Student: An arginine stands out on a loop between helices of this target, an XRE family DNA-binding transcriptional regulator from Microbacteriaceae.

The target sequence is: MTAQAADAARILGQQIRLARHANRMTAARLAELVDVSPRVITLIERGDPAVSLGNVLNAATHAGVPLFDITDPKTLSRMRQQGEQALTLVPSNVRNRRERELDGDF

The starting antibody Fv is: VH: EVQLVQSGAEVKKPGSSVKVSCKASGGTFSDDVFSWVRQAPGQGLEWMGVIDPKKGTTNYAQKFQGRVTITADESTSTAYMELSSLRSEDTAVYYCARSIVTTEPFLSWGQGTLVTVSS VL: NFMLTQPHSVSESPGKTVTISCTRSSGSIDDSLIQWYQQRPGSAPTTVIYEDIERFSGVPDRFSGSIDSSSNSASLTISGLKTEDEADYYCQSYDSSLKVWVFGGGTKLTVL

The two are predicted to dock like this:
């Protein structure tokens, strides 16, 4: 795991812990909302990379941590839809340049 | 750093009540929760109850339900524990302990108050 | 609605390592966050370990905490034992269903 990725996991864990405290939540309360044990919450807050991405994201949303700087579910959904549209514009074959060269006959 | 200073030792007769104080300094009183923990001579630590001063809510160990009352005064940053219908078995050192509302560990402990119940 | 069980006493020589266990009576230890407190004779308790493994401010790194799910227990380990480590040690957790704090019975550590 790169040092940068490890720092990112640690930072997200720190944000979750700070937000949980700001909302007056115990680790046990957040664990209940995410449907995990309180120990999994402490692992998330320490930035442990073995915790599933789904559990980390659920903890973030329940604690009120903005994901991609977004807290509004409709805005986040819109961003996802925009990403889906952008992906349909990516050529299905990265060798399209080679294919155009061959078509340039006659 | 939060410091907890408790009231002095007390000698009480059976059937009476005692009220022990715990003054907090060096922090924000209303953002913390305060527990009372007692320790009879030669025995272990026994949690009695907790108060959240901001919400004014309390919870007590079943053993003490009906005999213990925990209160807080935000203006003086002081938590109180009153134990009624005292018996000789209530002879103990009574500690106040502070935690942050969202954490489980006790982060600060008072020095303890000896309450002796004797006839 | 659980209890935390500790050995009544443990002893070991200076410079050696001791482990104090804390076993949860019902339900899984994995549902607990475990704290450890030290109480020297005549003194108030002080916090040593919180949230299973985290050392409190000022606590030397020869103190460590661990969880063993297979034995349903937590442990406090003290390496490089010193005579000033002679004290009573308590584990503690929070029961979120009853909203109460639960202490273990305590362990007297003797350094001989």
């Amino acid at each position: 795991m790169t040092a940068q990725a490890a720092d990112a996991a640690r930072i997200l864990g720190q944000q979750i812990r700070l937000a949980r405290h700001a909302n007056r939540m115990t680790a046990a309360r957040l664990a209940e909302l995410v449907d995990v044990s309180p120990r999994v919450i402490t692992l998330i807050e320490r930035g442990d990379p073995a915790v599933s991405l789904g559990n980390v994201l659920n903890a973030a949303t329940h604690a009120g941590v903005p994901l991609f700087d977004i807290t509004d579910p409709k805005t986040l959904s819109r961003m996802r839809q925009q990403g889906e549209q952008a992906l349909t514009l990516v050529p299905s074959n990265v060798r399209n340049r080679r294919e155009r060269e061959l078509d340039g006959d006659f | 750093e939060v410091q907890l200073v408790q009231s002095g030792a007390e000698v009480k007769k059976p059937g009476s009540s005692v009220k022990v104080s715990c003054k907090a300094s060096g922090g924000t009183f209303s953002d913390d929760v305060f527990s009372w923990v007692r320790q009879a001579p030669g025995q272990g630590l026994e949690w009695m109850g907790v108060i959240d001063p901001k919400k004014g809510t309390t919870n007590y160990a079943q053993k003490f339900q009906g005999r213990v009352t925990i209160t807080a005064d935000e203006s003086t940053s002081t938590a109180y524990m009153e134990l009624s219908s005292l018996r000789s078995e209530d002879t103990a050192v009574y500690y106040c302990a502070r935690s942050i509302v969202t954490t489980e560990p006790f982060l600060s402990w008072g020095q303890g108050t000896l309450v002796t119940v004797s006839s | 609605n659980f209890m935390l069980t500790q050995p009544h006493s443990v002893s070991e020589s200076p410079g050696k390592t001791v482990t104090i266990s804390c076993t949860r009576s019902s339900g899984s230890i994995d549902d607990s966050l475990i704290q450890w407190y030290q109480q020297r004779p005549g003194s108030a308790p002080t916090t040593v370990i919180y949230e299973d493994i985290e050392r409190f401010s000022g606590v030397p790194d020869r103190f460590s905490g661990s969880i063993d799910s297979s034995s349903n227990s937590a442990s406090l380990t003290i390496s490089g034992l010193k005579t000033e480590d002679e004290a009573d040690y308590y584990c503690q957790s929070y029961d979120s269903s009853l909203k109460v704090w639960v202490f273990g019975g305590g362990t007297k550590l003797t350094v001989l």

How does the antibody meet that arginine?

Tutor: That is target Arg24, numbering sequentially along each chain. It forms a salt bridge with VH Asp52, rests against VH Val101, and lies near the like charges of VH Lys54 and Lys55. On the helices, VL Glu51 and Glu54 pair with target Arg17 and Arg46. All structures and binding outcomes here are computed, with no experiment behind them. Each variant is made from and compared with the current lead, initially this starting design.

Student: What happens with VH E104D and VL L33I?

Tutor: Predicted affinity falls. In the lead, VH Glu104 only grazes target Ala28, while VL Leu33 packs against target Pro38 and Thr42. The variant has no reliable pose, so its contacts cannot show which substitution matters.

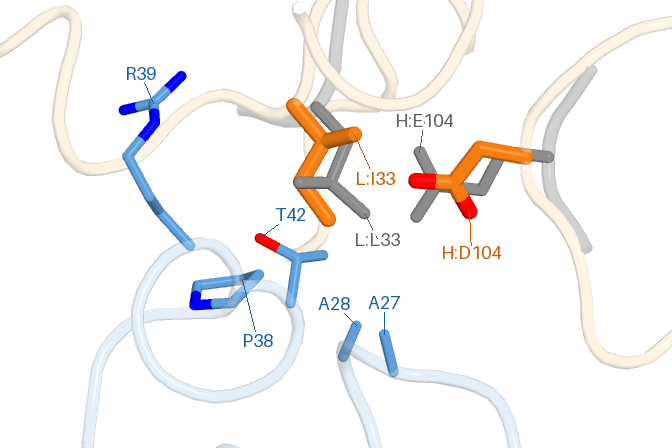
VL L33I and VH E104D near target Ala27, Ala28, Pro38, Arg39 and Thr42, with old side chains gray, new ones orange and target residues blue. Dashes in these pictures mark polar contacts in a single prediction; only those that persist from model to model count as bonds in the text.

Student: And VH K55E with VL L33S?

Tutor: Predicted affinity is lower, and the placement is uncertain. Reversing the charge of VH Lys55 might suit target Arg24, but serine offers less surface to target Pro38 and Thr42 than leucine does. That loss may outweigh any benefit.

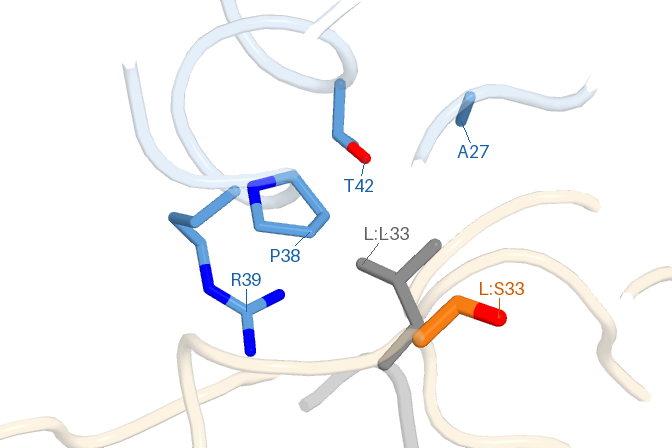
VL L33S beside target Ala27, Pro38, Arg39 and Thr42.

Student: What about VH D32N and VL S96Y?

Tutor: The pair lowers predicted affinity. VH Asp32 has no consistent target contact, and VL Ser96 just brushes target Ala28. Without a dependable model of the new complex, the cause stays open.

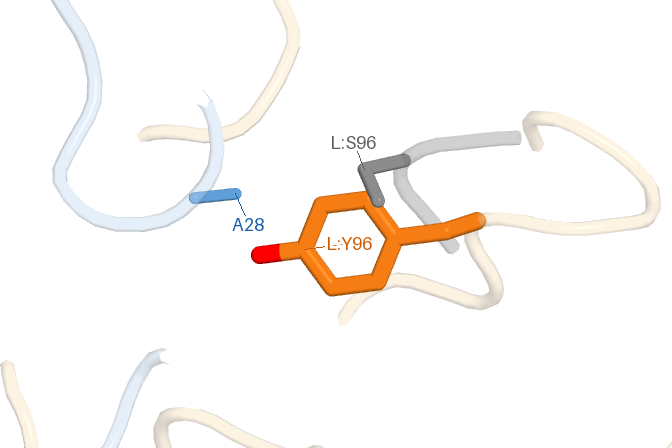
VL S96Y beside target Ala28.

Student: How do VL E51Y and E54Y fare?

Tutor: Predicted affinity falls, and no clear binding mode emerges. The glutamates form salt bridges with target Arg17 and Arg46. Neutral tyrosines cannot replace those charge pairs, which plausibly explains the decline.

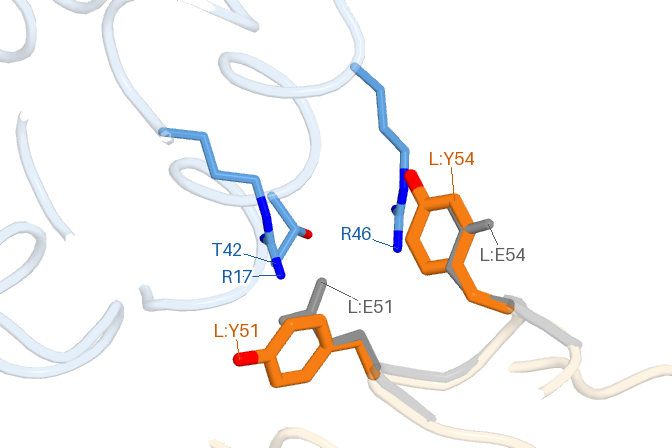
VL E51Y and E54Y with target Arg17, Thr42 and Arg46, the variant superimposed on the lead's pose.

Student: What comes of VH T103D with VL S96Y?

Tutor: Predicted affinity rises sharply, making this the current lead. VH Thr103 hardly reaches target His21, whereas Asp103 packs against target Thr26 and Ala27 and hydrogen-bonds to the backbone of Ala27 and Ala28. A carboxylate is a good partner for backbone NH groups. VL Tyr96 covers target Ala28 and Pro38, small nonpolar residues that suit a ring.

The pose also shifts. VH Asp31 gains a backbone hydrogen bond to target Arg24, VH Lys54 packs against that arginine, and VH Ile100 meets target His21. VH Thr102 gives up its contacts with target Arg20 and His21. Since S96Y also appears in a losing pair, its effect may depend on its companion, and neither substitution takes sole credit.

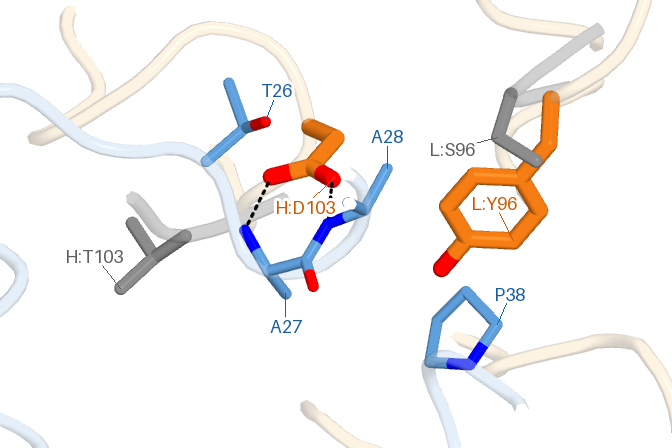
VH T103D and VL S96Y with target Thr26, Ala27, Ala28 and Pro38, the old binder superimposed on the new pose.

Student: From that lead, what do VH D32N and E104G do?

Tutor: Predicted affinity is far lower, with no trustworthy pose. VH Asp32 only skims target Arg24, but VH Glu104 now forms a salt bridge with target Arg20 and both packs against and hydrogen-bonds to target His21. Losing that side chain probably costs more than is gained by removing its charge from near target Glu45.

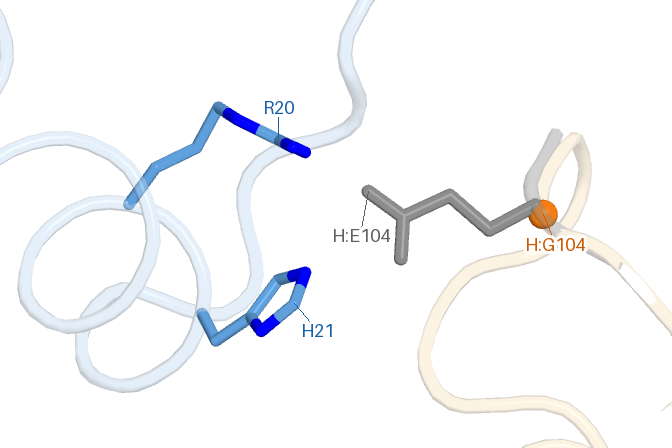
VH E104G with target Arg20 and His21, the variant superimposed on the lead's pose.

Student: And VH I100V with VL S32D?

Tutor: Here predicted affinity falls. Valine keeps the isoleucine's contact with target His21. VL Ser32 makes a backbone hydrogen bond to target Arg39, while aspartate scarcely contacts it. That lost bond may contribute, and an acid near an arginine evidently need not form a salt bridge.

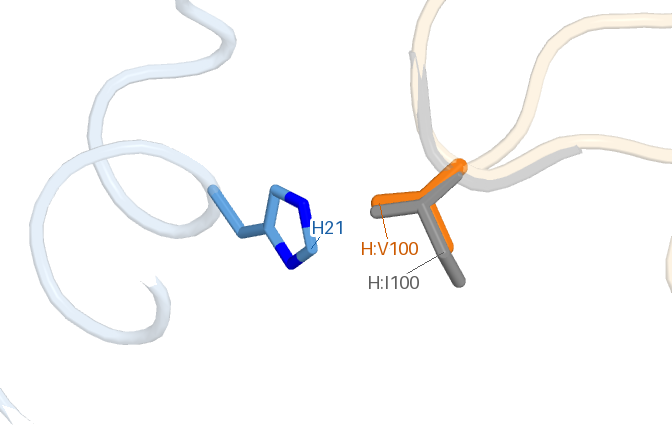
VH I100V against target His21.

Student: What about VL S32K and L33Q?

Tutor: Predicted affinity falls steeply. VL Lys32 retains the backbone hydrogen bond to target Arg39, but VL Gln33 loses most of leucine's packing against target Thr42. Poorer nonpolar contact and added positive charge at an arginine-rich site could both play a part.

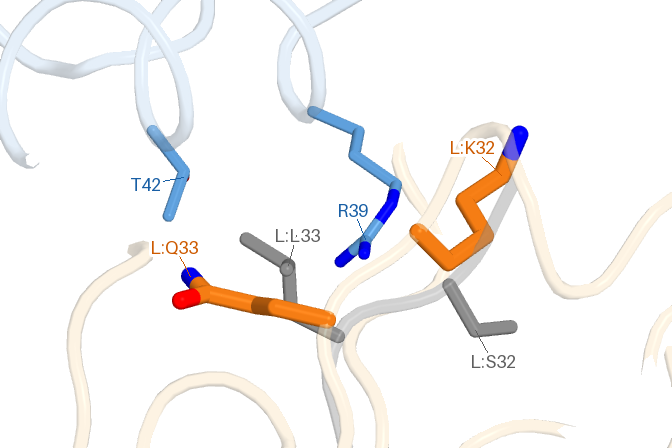
VL S32K and L33Q near target Arg39 and Thr42.

Student: How does VL Y50D with Y96L compare?

Tutor: Its predicted affinity is much lower, and the antibody cannot be placed with confidence. VL Tyr50, in the framework, has no stable target contact, while VL Tyr96 lies against target Ala28 and Pro38. Leucine may fit that patch poorly, or the framework substitution may disturb the neighboring loops.

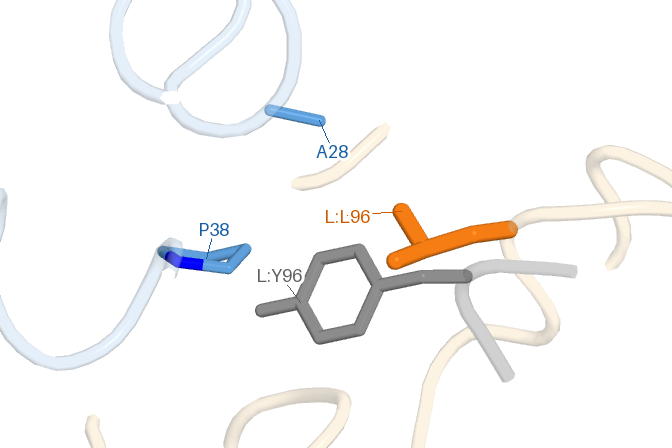
VL Y96L beside target Ala28 and Pro38.

Student: What follows from VH D52E and VL D30R?

Tutor: Predicted affinity is essentially unchanged, so the lead stays. VH Glu52 loses the aspartate's salt bridge to target Arg24. VL Arg30 trades a backbone hydrogen bond to target Arg39 for a like charge nearby. Both look unfavorable, so the contacts do not explain the tie.

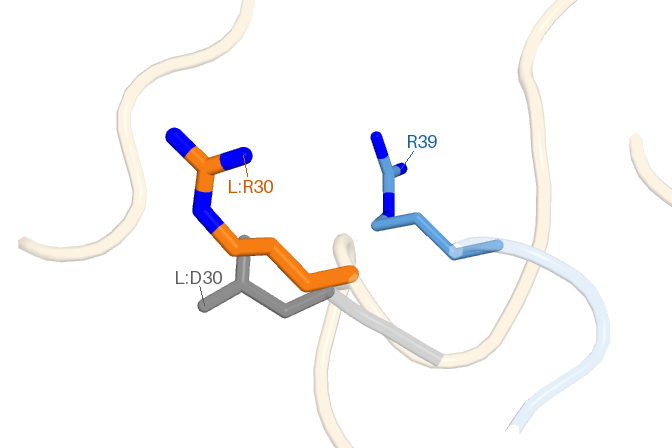
VL D30R near target Arg39.

Student: And VH I100V with E104S?

Tutor: There is a large fall in predicted affinity. VH Val100 still meets target His21, but VH Ser104 keeps none of glutamate's contacts with target Arg20 and His21. Together with the glycine variant, this suggests that the long acidic side chain matters, though neither variant changes it alone.

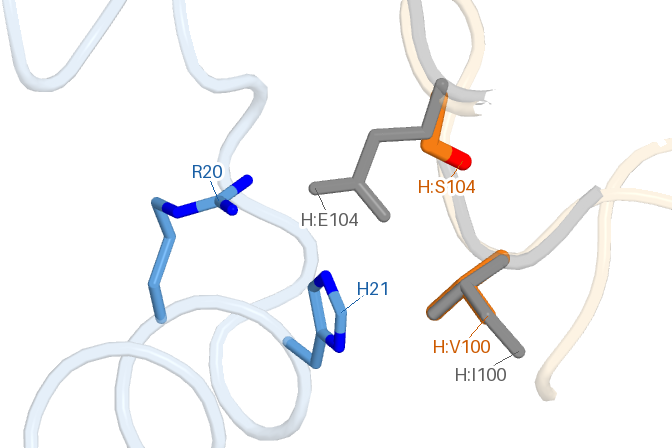
VH I100V and E104S with target Arg20 and His21.

Student: What do VH S30K and VL E51D give?

Tutor: Lower predicted affinity. VH position 30 only grazes target Arg24 either way, and VL Asp51 keeps the contacts with target Arg17, Thr42 and Arg46. Elsewhere, VH Glu104 gains a salt bridge to target Arg17, while VL Asp30 and Ser32 lose their backbone hydrogen bonds to target Arg39. The cost may therefore be indirect.

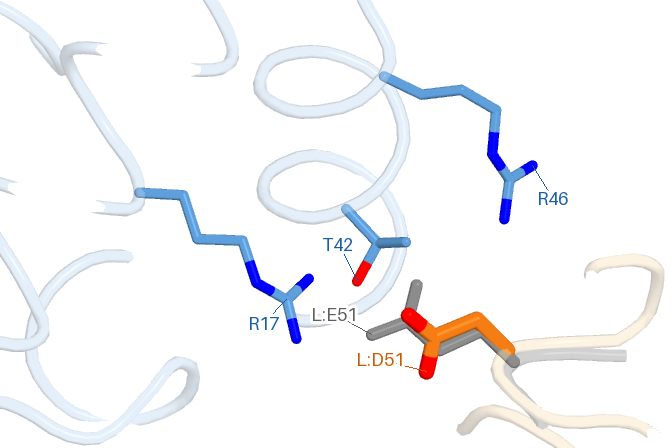
VL E51D with target Arg17, Thr42 and Arg46.

Student: What about VH D32N with VL L33I?

Tutor: Predicted affinity is higher, and this becomes the current lead. VH Asn32, like the aspartate, hardly contacts target Arg24. VL Ile33 packs against target Arg39, where leucine meets Thr42. Target Arg24 gains packing from VH Lys55 and a backbone hydrogen bond from VH Ile100, but loses its salt bridge with VH Asp52. The bond between VL Asp30 and target Arg39 also goes.

The new packing may outweigh those losses. Both substitutions also occur in losing variants, so their value probably depends on the surrounding sequence and pose.

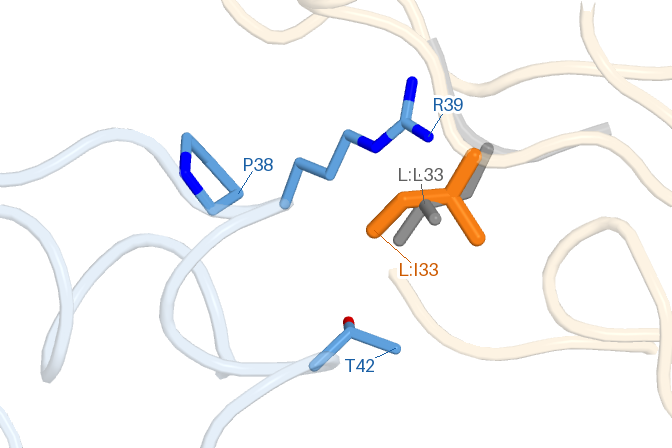
VL L33I with target Pro38, Arg39 and Thr42.

Student: How do VH D31L and D103N fare on that lead?

Tutor: Predicted affinity falls a long way, leaving no settled pose. VH Asp31 has a backbone hydrogen bond to target Arg24, and VH Asp103 holds the backbone of target Ala27 and Ala28. Asparagine is similar in shape but uncharged, so it may accept those bonds less well. Leucine near the arginine could also hurt.

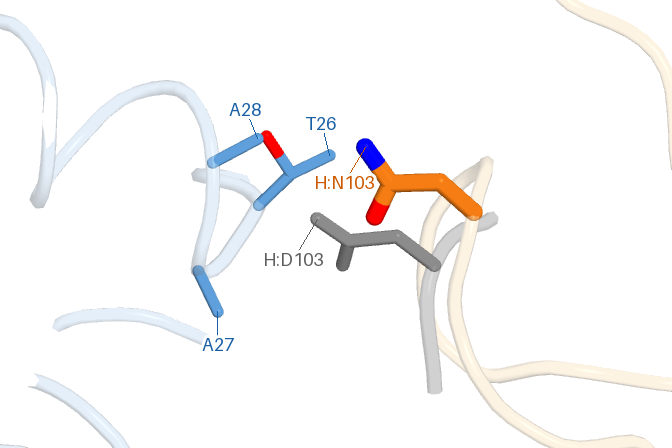
VH D103N beside target Thr26, Ala27 and Ala28.

Student: And VH K54Y with V101T?

Tutor: Predicted affinity rises, and both substitutions join the current lead. VH Tyr54 packs against target Arg24 as lysine does, but offers a ring with no repelling charge. VH Thr101 keeps valine's contact with target Thr26 and drops those with His21 and Arg24.

At target Arg24, VH Asp31 switches from a backbone hydrogen bond to a salt bridge, VH Ser30 gains a backbone hydrogen bond, and VH Ile100 loses its own. VH Glu104 also no longer sits close to target Glu45. A better charge environment is a reasonable inference for the pair.

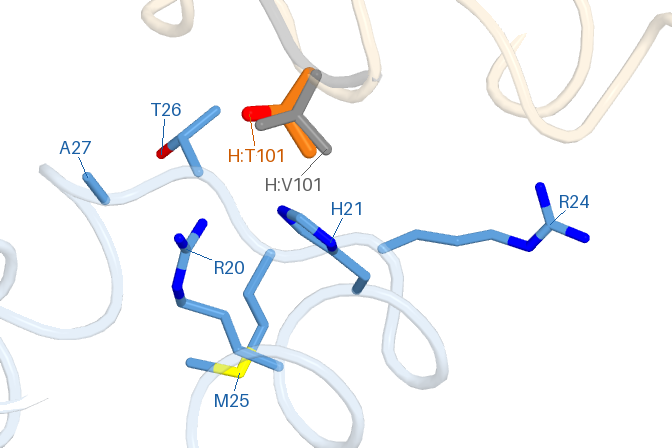
VH V101T among target Arg20, His21, Arg24, Met25, Thr26 and Ala27.

Student: What happens with VH T101E and VL E54W?

Tutor: Predicted affinity is far lower, and the binding geometry is unresolved. Tryptophan cannot keep VL Glu54's salt bridge to target Arg46, and glutamate may be too long or too charged where VH Thr101 meets target Thr26. Either could be responsible.

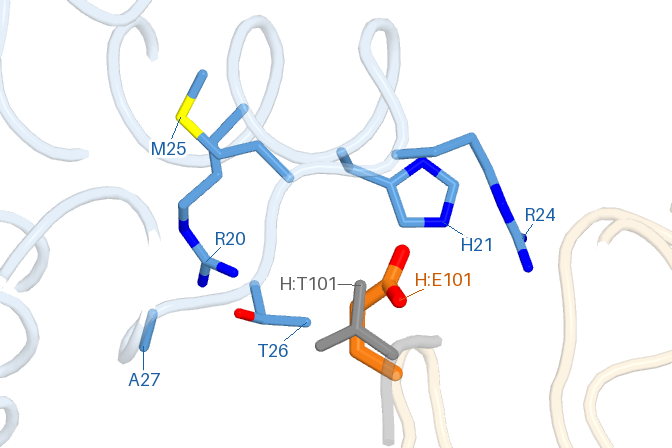
VH T101E among target Arg20, His21, Arg24, Met25, Thr26 and Ala27.

Student: Which design ranks highest overall?

Tutor: The one carrying VH D32N, K54Y, V101T and T103D with VL L33I and S96Y. Its predicted affinity is far higher than the starting design's, and its interface is confidently modelled.

Its sequence is: VH: EVQLVQSGAEVKKPGSSVKVSCKASGGTFSDNVFSWVRQAPGQGLEWMGVIDPYKGTTNYAQKFQGRVTITADESTSTAYMELSSLRSEDTAVYYCARSITTDEPFLSWGQGTLVTVSS VL: NFMLTQPHSVSESPGKTVTISCTRSSGSIDDSIIQWYQQRPGSAPTTVIYEDIERFSGVPDRFSGSIDSSSNSASLTISGLKTEDEADYYCQSYDYSLKVWVFGGGTKLTVL

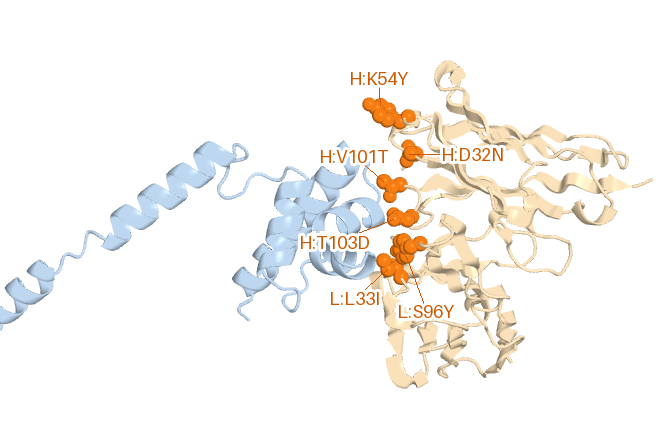
The final complex, with the target pale blue, the binder pale orange and side chains that differ from the start as orange spheres.

Student: So what does this target want from a binder?

Tutor: The predictions favor precisely placed acids. VH Asp31 pairs with target Arg24 and VH Glu104 with target Arg20, while VL Glu51, Asp52 and Glu54 pair with target Arg17, Arg39 and Arg46, respectively. VH Asp103 engages the backbone of target Ala27 and Ala28.

Around those acids, they favor close packing. Aromatic rings serve at VH 54 against target Arg24 and at VL 96 against target Ala28 and Pro38. Branched side chains serve at VH 100 and 101 against target His21 and Thr26, and at VL 33 and 53 against target Arg39 and Arg46.

They disfavor variants that remove the acids at VH 103, VH 104, VL 51 or VL 54, make VL 33 polar, or add charge at VL 32 or VH 101. Because the substitutions come in pairs, these preferences are best read as applying to combinations in this pose.